Designing an antibody Fv against a bacterial HEPN domain-containing protein

The target is a bacterial HEPN domain-containing protein: MKDETPAWLSYADENLDVAELSLANNHLNACLHNAQQAVEKYLKALIIEYDLPFRKTHAIYVLWQELTEHGIQSGLTEEDCDLFDAVYMPSRYPLFSVLPDAMPDRETCEKCVRIARRVGDSAKSALKDKADEVGNNL

The starting Fv, numbered sequentially along its heavy (H:) and light (L:) chains: VH: QVQLQQPGAELVKPGASVKVSCKASGYTFTSAYAYWVKQRPGQGLEWIGRIDPEDGYINYNQKFKGKATLTVDKSSSTAYMQLSSLTSEDSAVYYCAIEGIYTPRHLLYWGQGTSVTVSS VL: DIVMTQSQKFMSTSVGDRVSVTCKASQNINNYLAWYQQKPGQSPKALIYSASNRASGVPDRFTGSGSGTDFTLTISNVQSEDLAEYFCQQDYTGEVTFGAGTKLELK

The predicted pose of the binder on its target:
Amino acid sequence: MKDETPAWLSYADENLDVAELSLANNHLNACLHNAQQAVEKYLKALIIEYDLPFRKTHAIYVLWQELTEHGIQSGLTEEDCDLFDAVYMPSRYPLFSVLPDAMPDRETCEKCVRIARRVGDSAKSALKDKADEVGNNL
Amino acid sequence: QVQLQQPGAELVKPGASVKVSCKASGYTFTSAYAYWVKQRPGQGLEWIGRIDPEDGYINYNQKFKGKATLTVDKSSSTAYMQLSSLTSEDSAVYYCAIEGIYTPRHLLYWGQGTSVTVSS
Amino acid sequence: DIVMTQSQKFMSTSVGDRVSVTCKASQNINNYLAWYQQKPGQSPKALIYSASNRASGVPDRFTGSGSGTDFTLTISNVQSEDLAEYFCQQDYTGEVTFGAGTKLELK
């Protein structure tokens, strides 16, 4: 495993833990933002470990597309990417976080947390498999 | 309150299939993963898999791929596990379980278990 | 697979004692560790989540500790109702695994 990959996983795990705590305390915006950040960091950990082009983006779809084109499973569907990009798009929705009608519901937050967990699971599994392959070749 | 109701026992023949139900109540069914756990007499707990009841996404224990099939029915708030090609090694108690709604990563609510007996 | 090792299958104790049940993971699992209690004929009961947090309704004589690979469930002032089997469980990679269990018996 490359030196910086554990740091990306650690920060992603922390974002996921905060998303879960935020959901438990009904802080739905914080939940969504941290769930998106967890997913982004899990995908970037994969991108770095597999030597793929690293992009400075928050767009989950872009990261997912890069991994998918190289046959790397992330635990996301295209619909999942659209969901995360819609709930965390500051450049497209500069003031929507203050609008009452844009408040997320609890069901959406629960779904995002479950997806973020399976992305983390997928990333850790794929990184373990790669580490085992490298160790066998050395 | 949160309840997971399972049938108490299933008696089945070798080579057959069985479908174990887990009817959920007291929470929003689509809000939590449903887990399945096997326990043979005198042995420990073995995770079979979990299913996201919202979209049907499944994580299987690789050991149970081809043996177990997990499904949900949202309209009846029921999770199902089908075991195929039954042998005596499949005789066990099977639990369904979910995490706490507010406290993830531990199985807070458990069904009573279904005793599956495979005999000729 | 992440192997969860509970090195002692049986432990003998007396009411009022302090006992510690250990669990070792084959790799770093951070704090993604839970403890369960199971009495004969019953479903498992959650005791500890995230290595050190007590589940709802669990007496404060149950304490979880550790992180990384080495984890401990401590029962202070053991009661007769604490005579049961104890399992650790990890969920770090999405491949859930349990320890083989430790049976706590009365001397």

All structures and binding effects here are predictions from computer-built interfaces, not measurements.

1. The replacement L:p.Gly94Ser is strongly disfavored by the calculation relative to the starting Fv, our baseline. In CDR-L3, the backbone of L:Gly94 hydrogen-bonds to target Asp121; with serine, the Fv cannot be placed reliably on the target. The loop may need glycine's small size or flexibility.

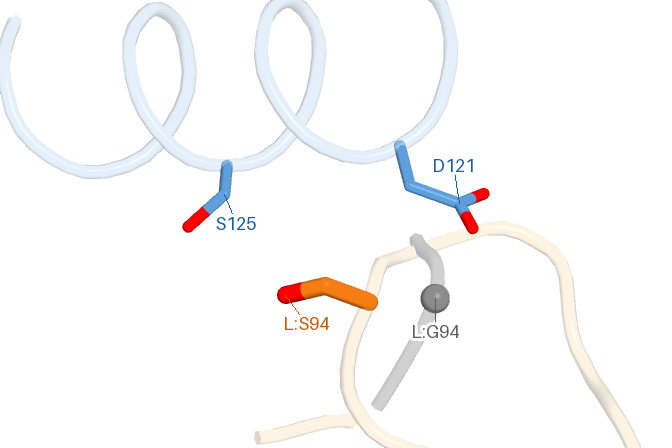
L:p.Gly94Ser near target Asp121 and Ser125, with the old residue gray, the new one orange and target residues blue. Throughout, dashed lines are the polar contacts of just the one model drawn; the discussion ignores those that don't recur across predictions.

2. Together, H:p.Thr30Tyr and L:p.Tyr92Gln are predicted to destabilize the complex greatly. In the baseline, H:Thr30 in CDR-H1 makes a backbone hydrogen bond to target Arg114, while L:Tyr92 makes one to target Lys124 and also rests against it. The new design has no dependable binding geometry, and either replacement could be responsible.

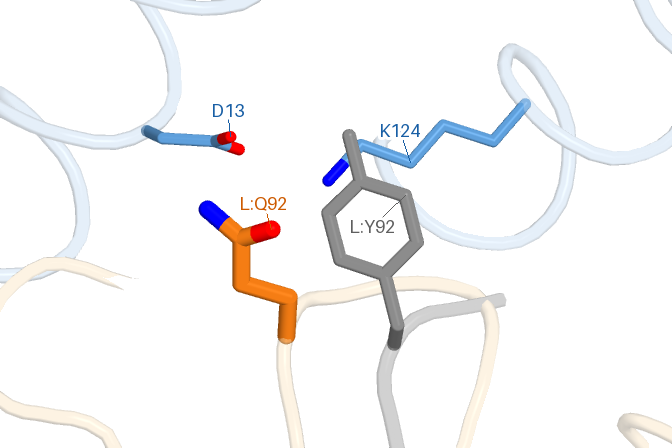
L:p.Tyr92Gln with target Asp13 and Lys124.

3. With H:p.Thr28Met, predicted stability is essentially unchanged. The CDR-H1 threonine has no lasting target contact, and methionine only grazes target Glu107. Elsewhere, H:Ser31 gains a hydrogen bond to target Glu110, and H:Tyr102 gains contacts with target Leu23 and Arg106. These bring no clear benefit, so the baseline stays.

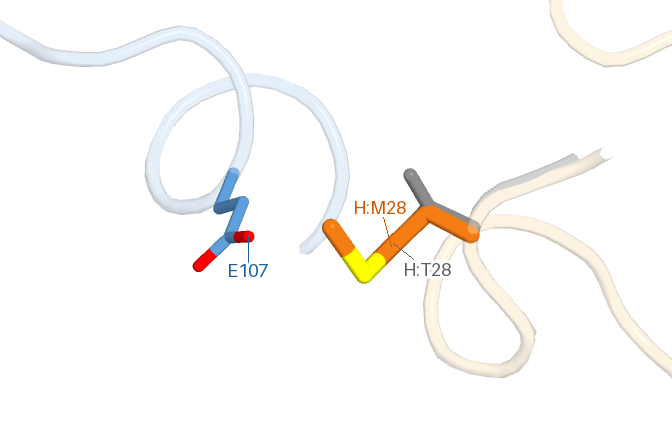
H:p.Thr28Met beside target Glu107.

4. The pair L:p.Asp91Asn and L:p.Tyr92Phe is heavily disfavored by the calculation. Asparagine removes the charge behind the salt bridge from L:Asp91 to target Arg117, and phenylalanine removes the hydroxyl from a residue lying against target Lys124. No convincing complex emerges. The lost charge is a plausible cause, though it is not tested alone.

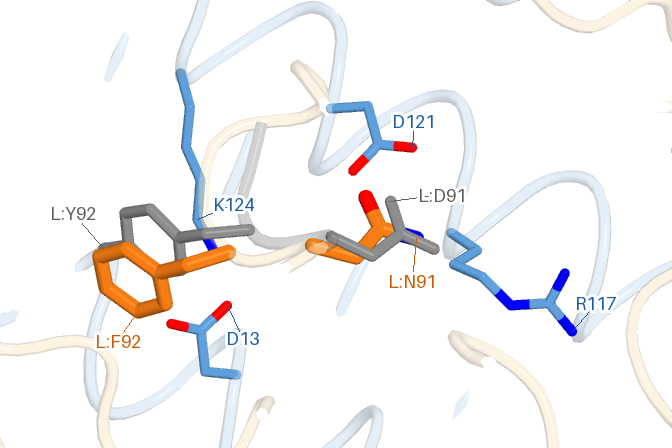
L:p.Asp91Asn and L:p.Tyr92Phe among target Asp13, Arg117, Asp121 and Lys124.

5. In CDR-L1, L:p.Tyr32Arg is predicted to destabilize the complex severely. Tyrosine lies against target Asp13 and hydrogen-bonds to target Asp17. Arginine might seem a natural partner for these acids, yet the Fv's placement becomes uncertain, suggesting that the ring offers something a positive charge does not.

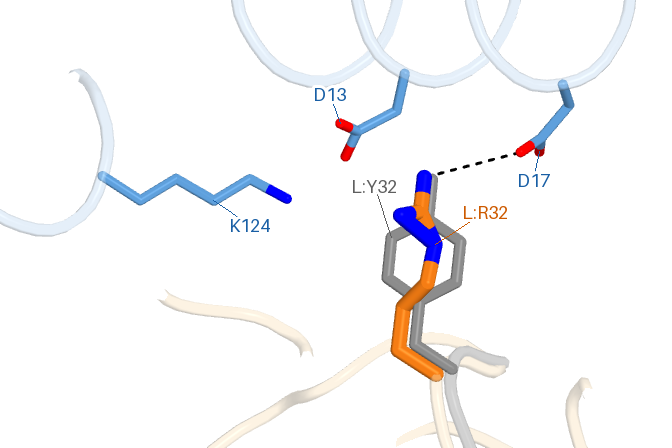
L:p.Tyr32Arg with target Asp13, Asp17 and Lys124.

6. A design carrying H:p.Asp52Ser and L:p.Thr93Gln is strongly disfavored by the calculation. In the baseline, H:Asp52 in CDR-H2 forms a salt bridge with target Arg114, while L:Thr93 only brushes target Asp121 and Lys124. The variant yields no reliable arrangement; the missing acid, the longer glutamine or both may be the reason.

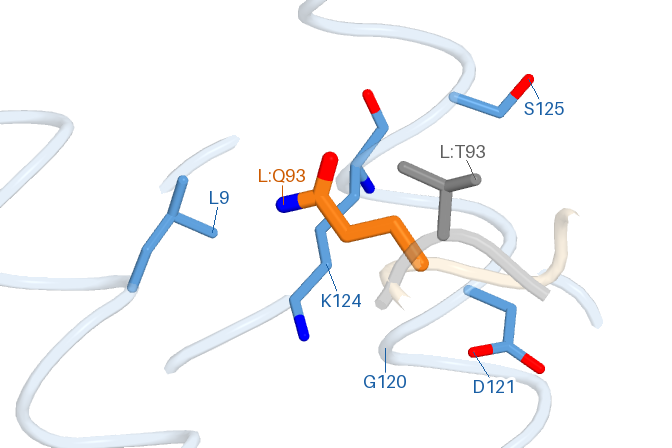
L:p.Thr93Gln overlaid on the baseline pose, near target Asp121, Lys124 and Ser125.

7. Combining H:p.Asp55Tyr with L:p.Gln27Ala is predicted to destabilize the complex substantially. H:Asp55 pairs with target Arg118, although it also sits near the like charge of target Asp80. L:Gln27 hardly reaches target Lys128. The new contacts cannot be modelled with confidence, but losing the salt bridge seems the likelier cost.

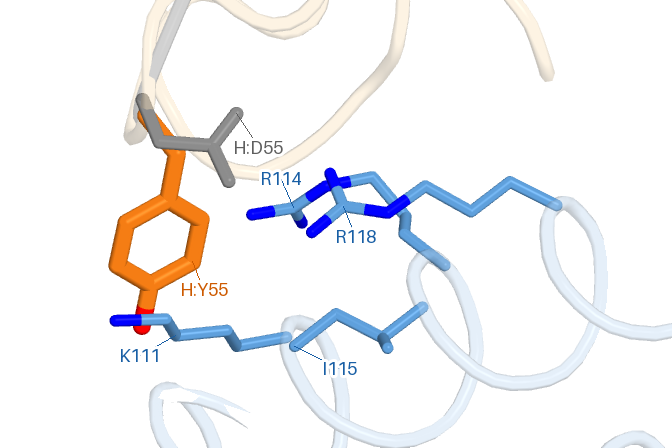
H:p.Asp55Tyr overlaid on the baseline pose, with target Lys111, Arg114, Ile115 and Arg118.

8. For H:p.Glu99Gln with L:p.Tyr92Pro, the prediction is a much less stable complex. Glutamine neutralizes a CDR-H3 acid that pairs with target Arg117. Proline removes the ring beside target Lys124 and constrains a backbone that hydrogen-bonds to it. Either could explain why no trustworthy binding mode is found.

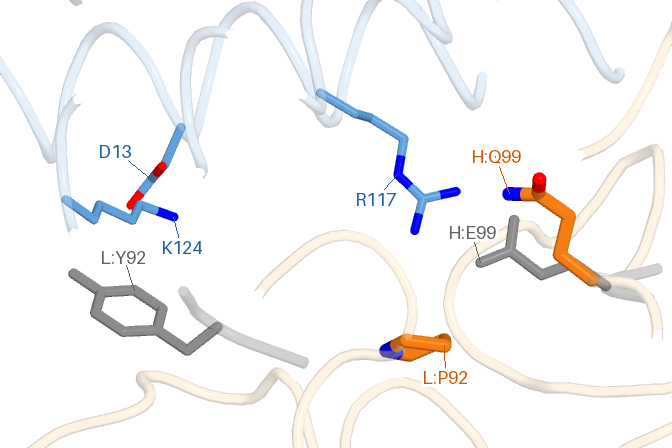
H:p.Glu99Gln and L:p.Tyr92Pro overlaid on the baseline pose, with target Asp13, Arg117 and Lys124.

9. The pair H:p.Thr103Ser and L:p.Thr93Ser is strongly favored by the calculation, and this design becomes the baseline. Each replacement removes a methyl group. L:Ser93 settles against target Lys124, which threonine only skimmed, while H:103 makes no persistent target contact before or after. Elsewhere, H:Ile101 now meets target Glu110, H:Tyr102 hydrogen-bonds to target Arg106, and L:Tyr32 rests against target Asp17. Smaller side chains may let the loops seat better, but the credit cannot be divided between them.

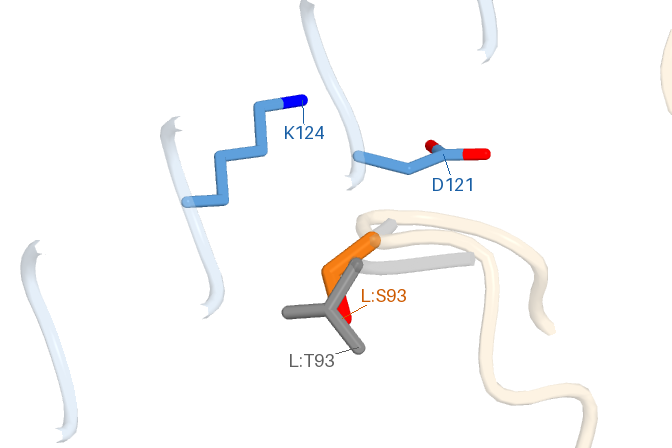
L:p.Thr93Ser beside target Asp121 and Lys124.

10. Together, H:p.Ser31Leu and H:p.Pro104Leu are predicted to destabilize the complex relative to the new baseline. H:31 trades its backbone hydrogen bond to target Arg114 for packing against target Glu107, Glu110 and Lys111. H:104 still contacts target Glu20, but H:Arg105 loses its salt bridge to that residue and approaches the like charge of target Lys124. A new bridge from H:Asp52 to target Arg118 apparently does not compensate.

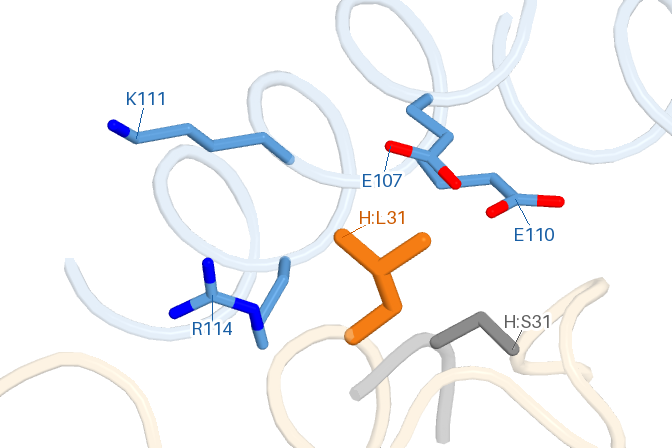
H:p.Ser31Leu among target Glu107, Glu110, Lys111 and Arg114.

11. Pairing H:p.Pro104Leu with H:p.Leu107Ile is sharply disfavored by the calculation. H:104 loses its hold on target Glu20, and neither residue at H:107 makes a steady contact. H:Arg105 gains packing against target Leu16 and Glu20, but H:Ile101 lets go of target Glu110 and L:Tyr32 of target Asp17. A disturbance in CDR-H3 seems to spread across the interface.

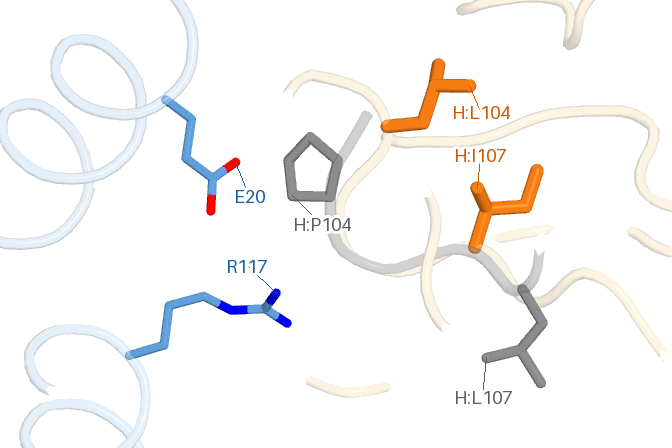
H:p.Pro104Leu and H:p.Leu107Ile with target Glu20 and Arg117.

12. On the current baseline, L:p.Tyr32Arg is predicted to destabilize the complex greatly. Tyrosine's hydrogen bond and packing with target Asp17 give way to a salt bridge, which also puts the arginine near positively charged target Lys124. The ion pair probably cannot repay the lost ring and the added repulsion.

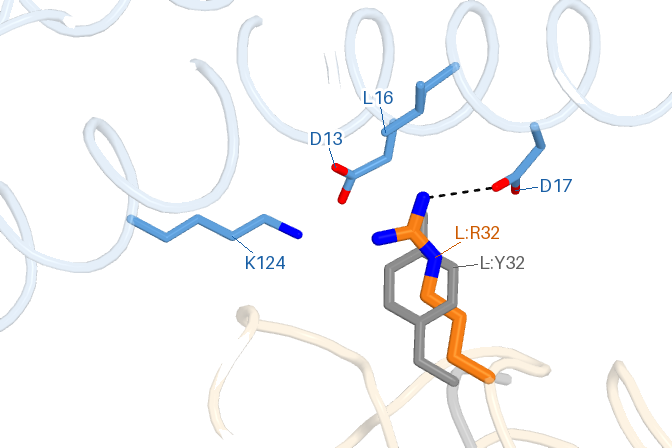
L:p.Tyr32Arg among target Asp13, Leu16, Asp17 and Lys124.

13. In CDR-H3, H:p.His106Val is predicted to stabilize the complex, and it joins the two serines in the baseline. Neither histidine nor valine touches the target consistently, so the contacts do not explain the gain. An effect on loop shape is one possibility.

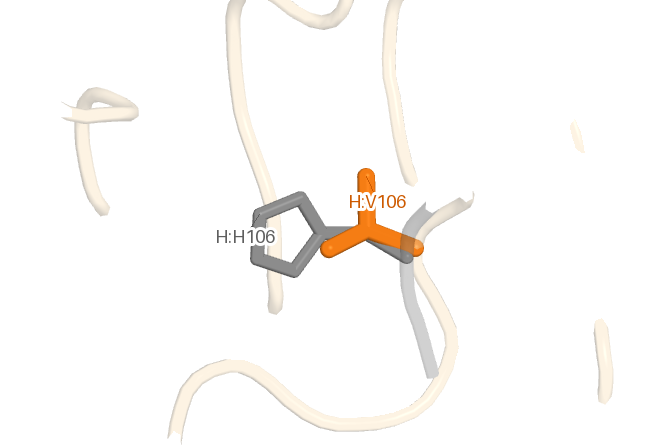
H:p.His106Val, with no target residue near enough to show.

14. A design with H:p.Thr30Glu and H:p.Ser31Tyr is heavily disfavored by the calculation. H:Glu30 keeps the backbone hydrogen bond to target Arg114, but H:Tyr31 loses its own and lies against target Glu107 and Glu110. As with leucine in design 10, bulk at H:31 may pull the backbone away, although neither design isolates that effect.

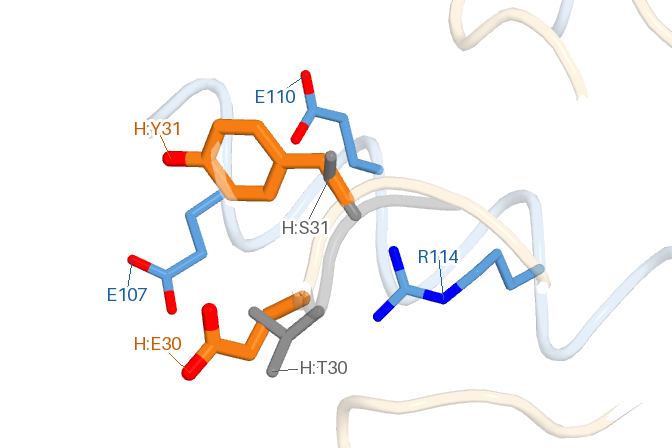
H:p.Thr30Glu and H:p.Ser31Tyr with target Glu107, Glu110 and Arg114.

15. On its own, H:p.Pro104Leu is predicted to destabilize the complex severely. Leucine preserves the contact with target Glu20, and L:Tyr32 gains one with target Asp13, but H:Tyr35 loses its hydrogen bond to target Arg117. All three designs with this leucine are disfavored, suggesting that proline's rigidity holds CDR-H3 in a useful shape.

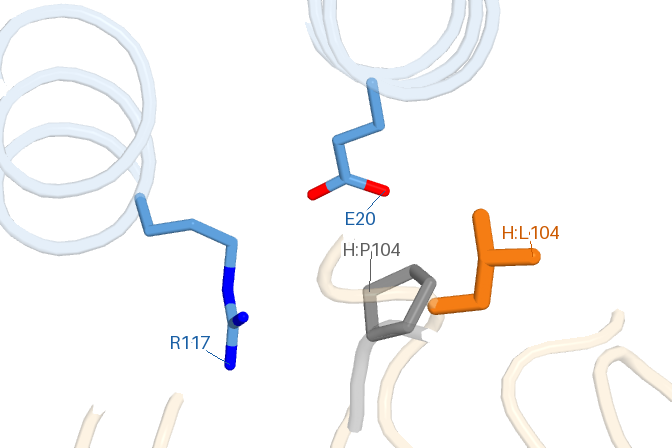
H:p.Pro104Leu near target Glu20 and Arg117.

16. The combination of H:p.Glu99Ser and L:p.Tyr32Arg is strongly disfavored by the calculation. Serine gives up the salt bridge to target Arg117. L:Arg32 bridges to target Asp13 and Asp17 but again lies near target Lys124. H:Tyr33 also loses its grip on target Arg114, while H:Glu54 gains contact there and H:Asp52 pairs with target Arg118. The new ion pairs appear to be worth less than what is lost.

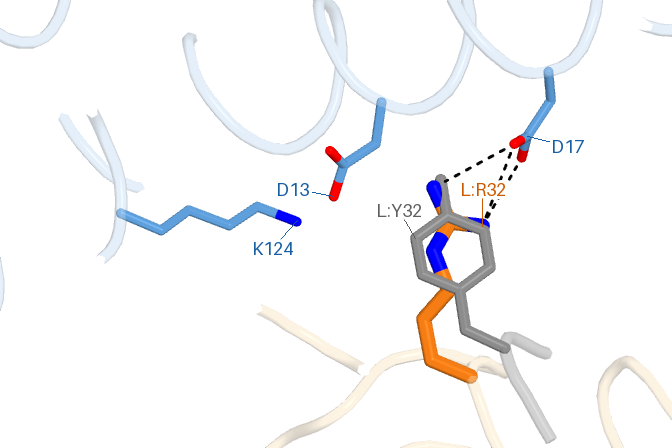
L:p.Tyr32Arg beside target Asp13, Asp17 and Lys124.

17. With H:p.Tyr33Trp and L:p.Tyr32Lys, a large destabilization is predicted. Tryptophan still lies against target Arg114 but lacks tyrosine's hydrogen bond to that residue's backbone and its packing against target Arg117. H:Asp52 also loses packing with target Arg114. Lysine exchanges the contacts of L:Tyr32 for a salt bridge to target Asp17. Both replacements remove a ring bearing a hydroxyl, and both may contribute.

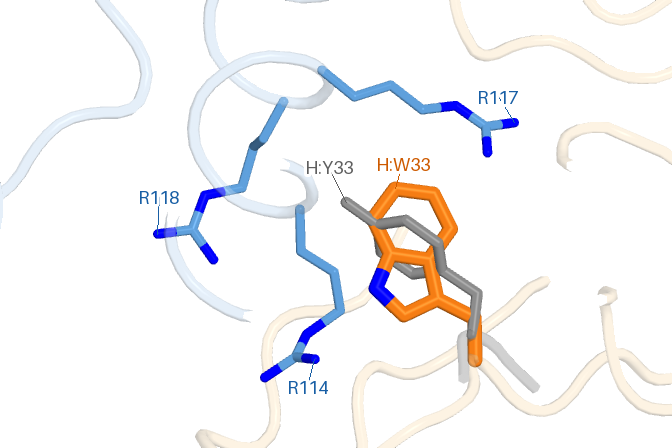
H:p.Tyr33Trp with target Arg114, Arg117 and Arg118.

The best design overall is design 13, which carries H:p.Thr103Ser, H:p.His106Val and L:p.Thr93Ser. It is strongly favored over the start by the calculation, and its interface is modelled with confidence.

Its sequence is: VH: QVQLQQPGAELVKPGASVKVSCKASGYTFTSAYAYWVKQRPGQGLEWIGRIDPEDGYINYNQKFKGKATLTVDKSSSTAYMQLSSLTSEDSAVYYCAIEGIYSPRVLLYWGQGTSVTVSS VL: DIVMTQSQKFMSTSVGDRVSVTCKASQNINNYLAWYQQKPGQSPKALIYSASNRASGVPDRFTGSGSGTDFTLTISNVQSEDLAEYFCQQDYSGEVTFGAGTKLELK

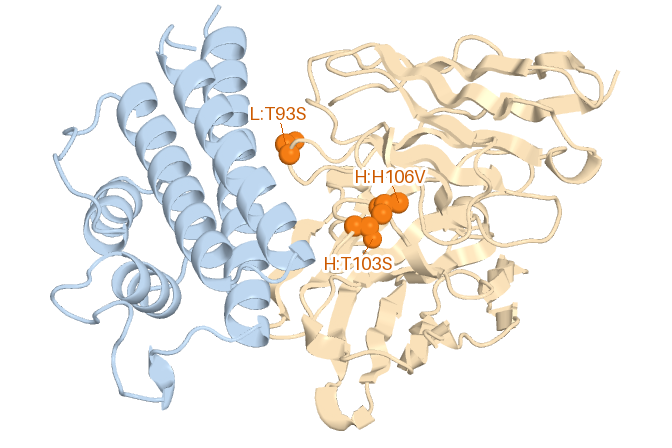
The whole final complex, with the target pale blue, the binder pale orange and side chains that differ from the start as orange spheres.

Against this charged, largely helical surface, the predictions favor acids facing the target's arginines: H:Asp52 for Arg114, H:Asp55 for Arg118, and H:Glu99 and L:Asp91 for Arg117. Every design removing one is strongly disfavored, though always alongside a second replacement. In the other direction, H:Arg50 and H:Arg105 pair with target Asp121 and Glu20.

Tyrosines supply packing and hydrogen bonds: L:Tyr32 at target Asp17, H:Tyr33 at target Arg114, H:Tyr102 at target Leu23, Ala24 and Arg106, and L:Tyr92 at target Lys124. The predictions also favor small residues where the backbone meets the target, at H:Ser31 and L:Gly94, and proline at H:104. They argue against adding bulk at those sites, or exchanging L:Tyr32 for a positive residue even when a salt bridge results. The predicted gains come from keeping this network and making modest changes around it: serines at H:103 and L:93, taken together, and valine at H:106.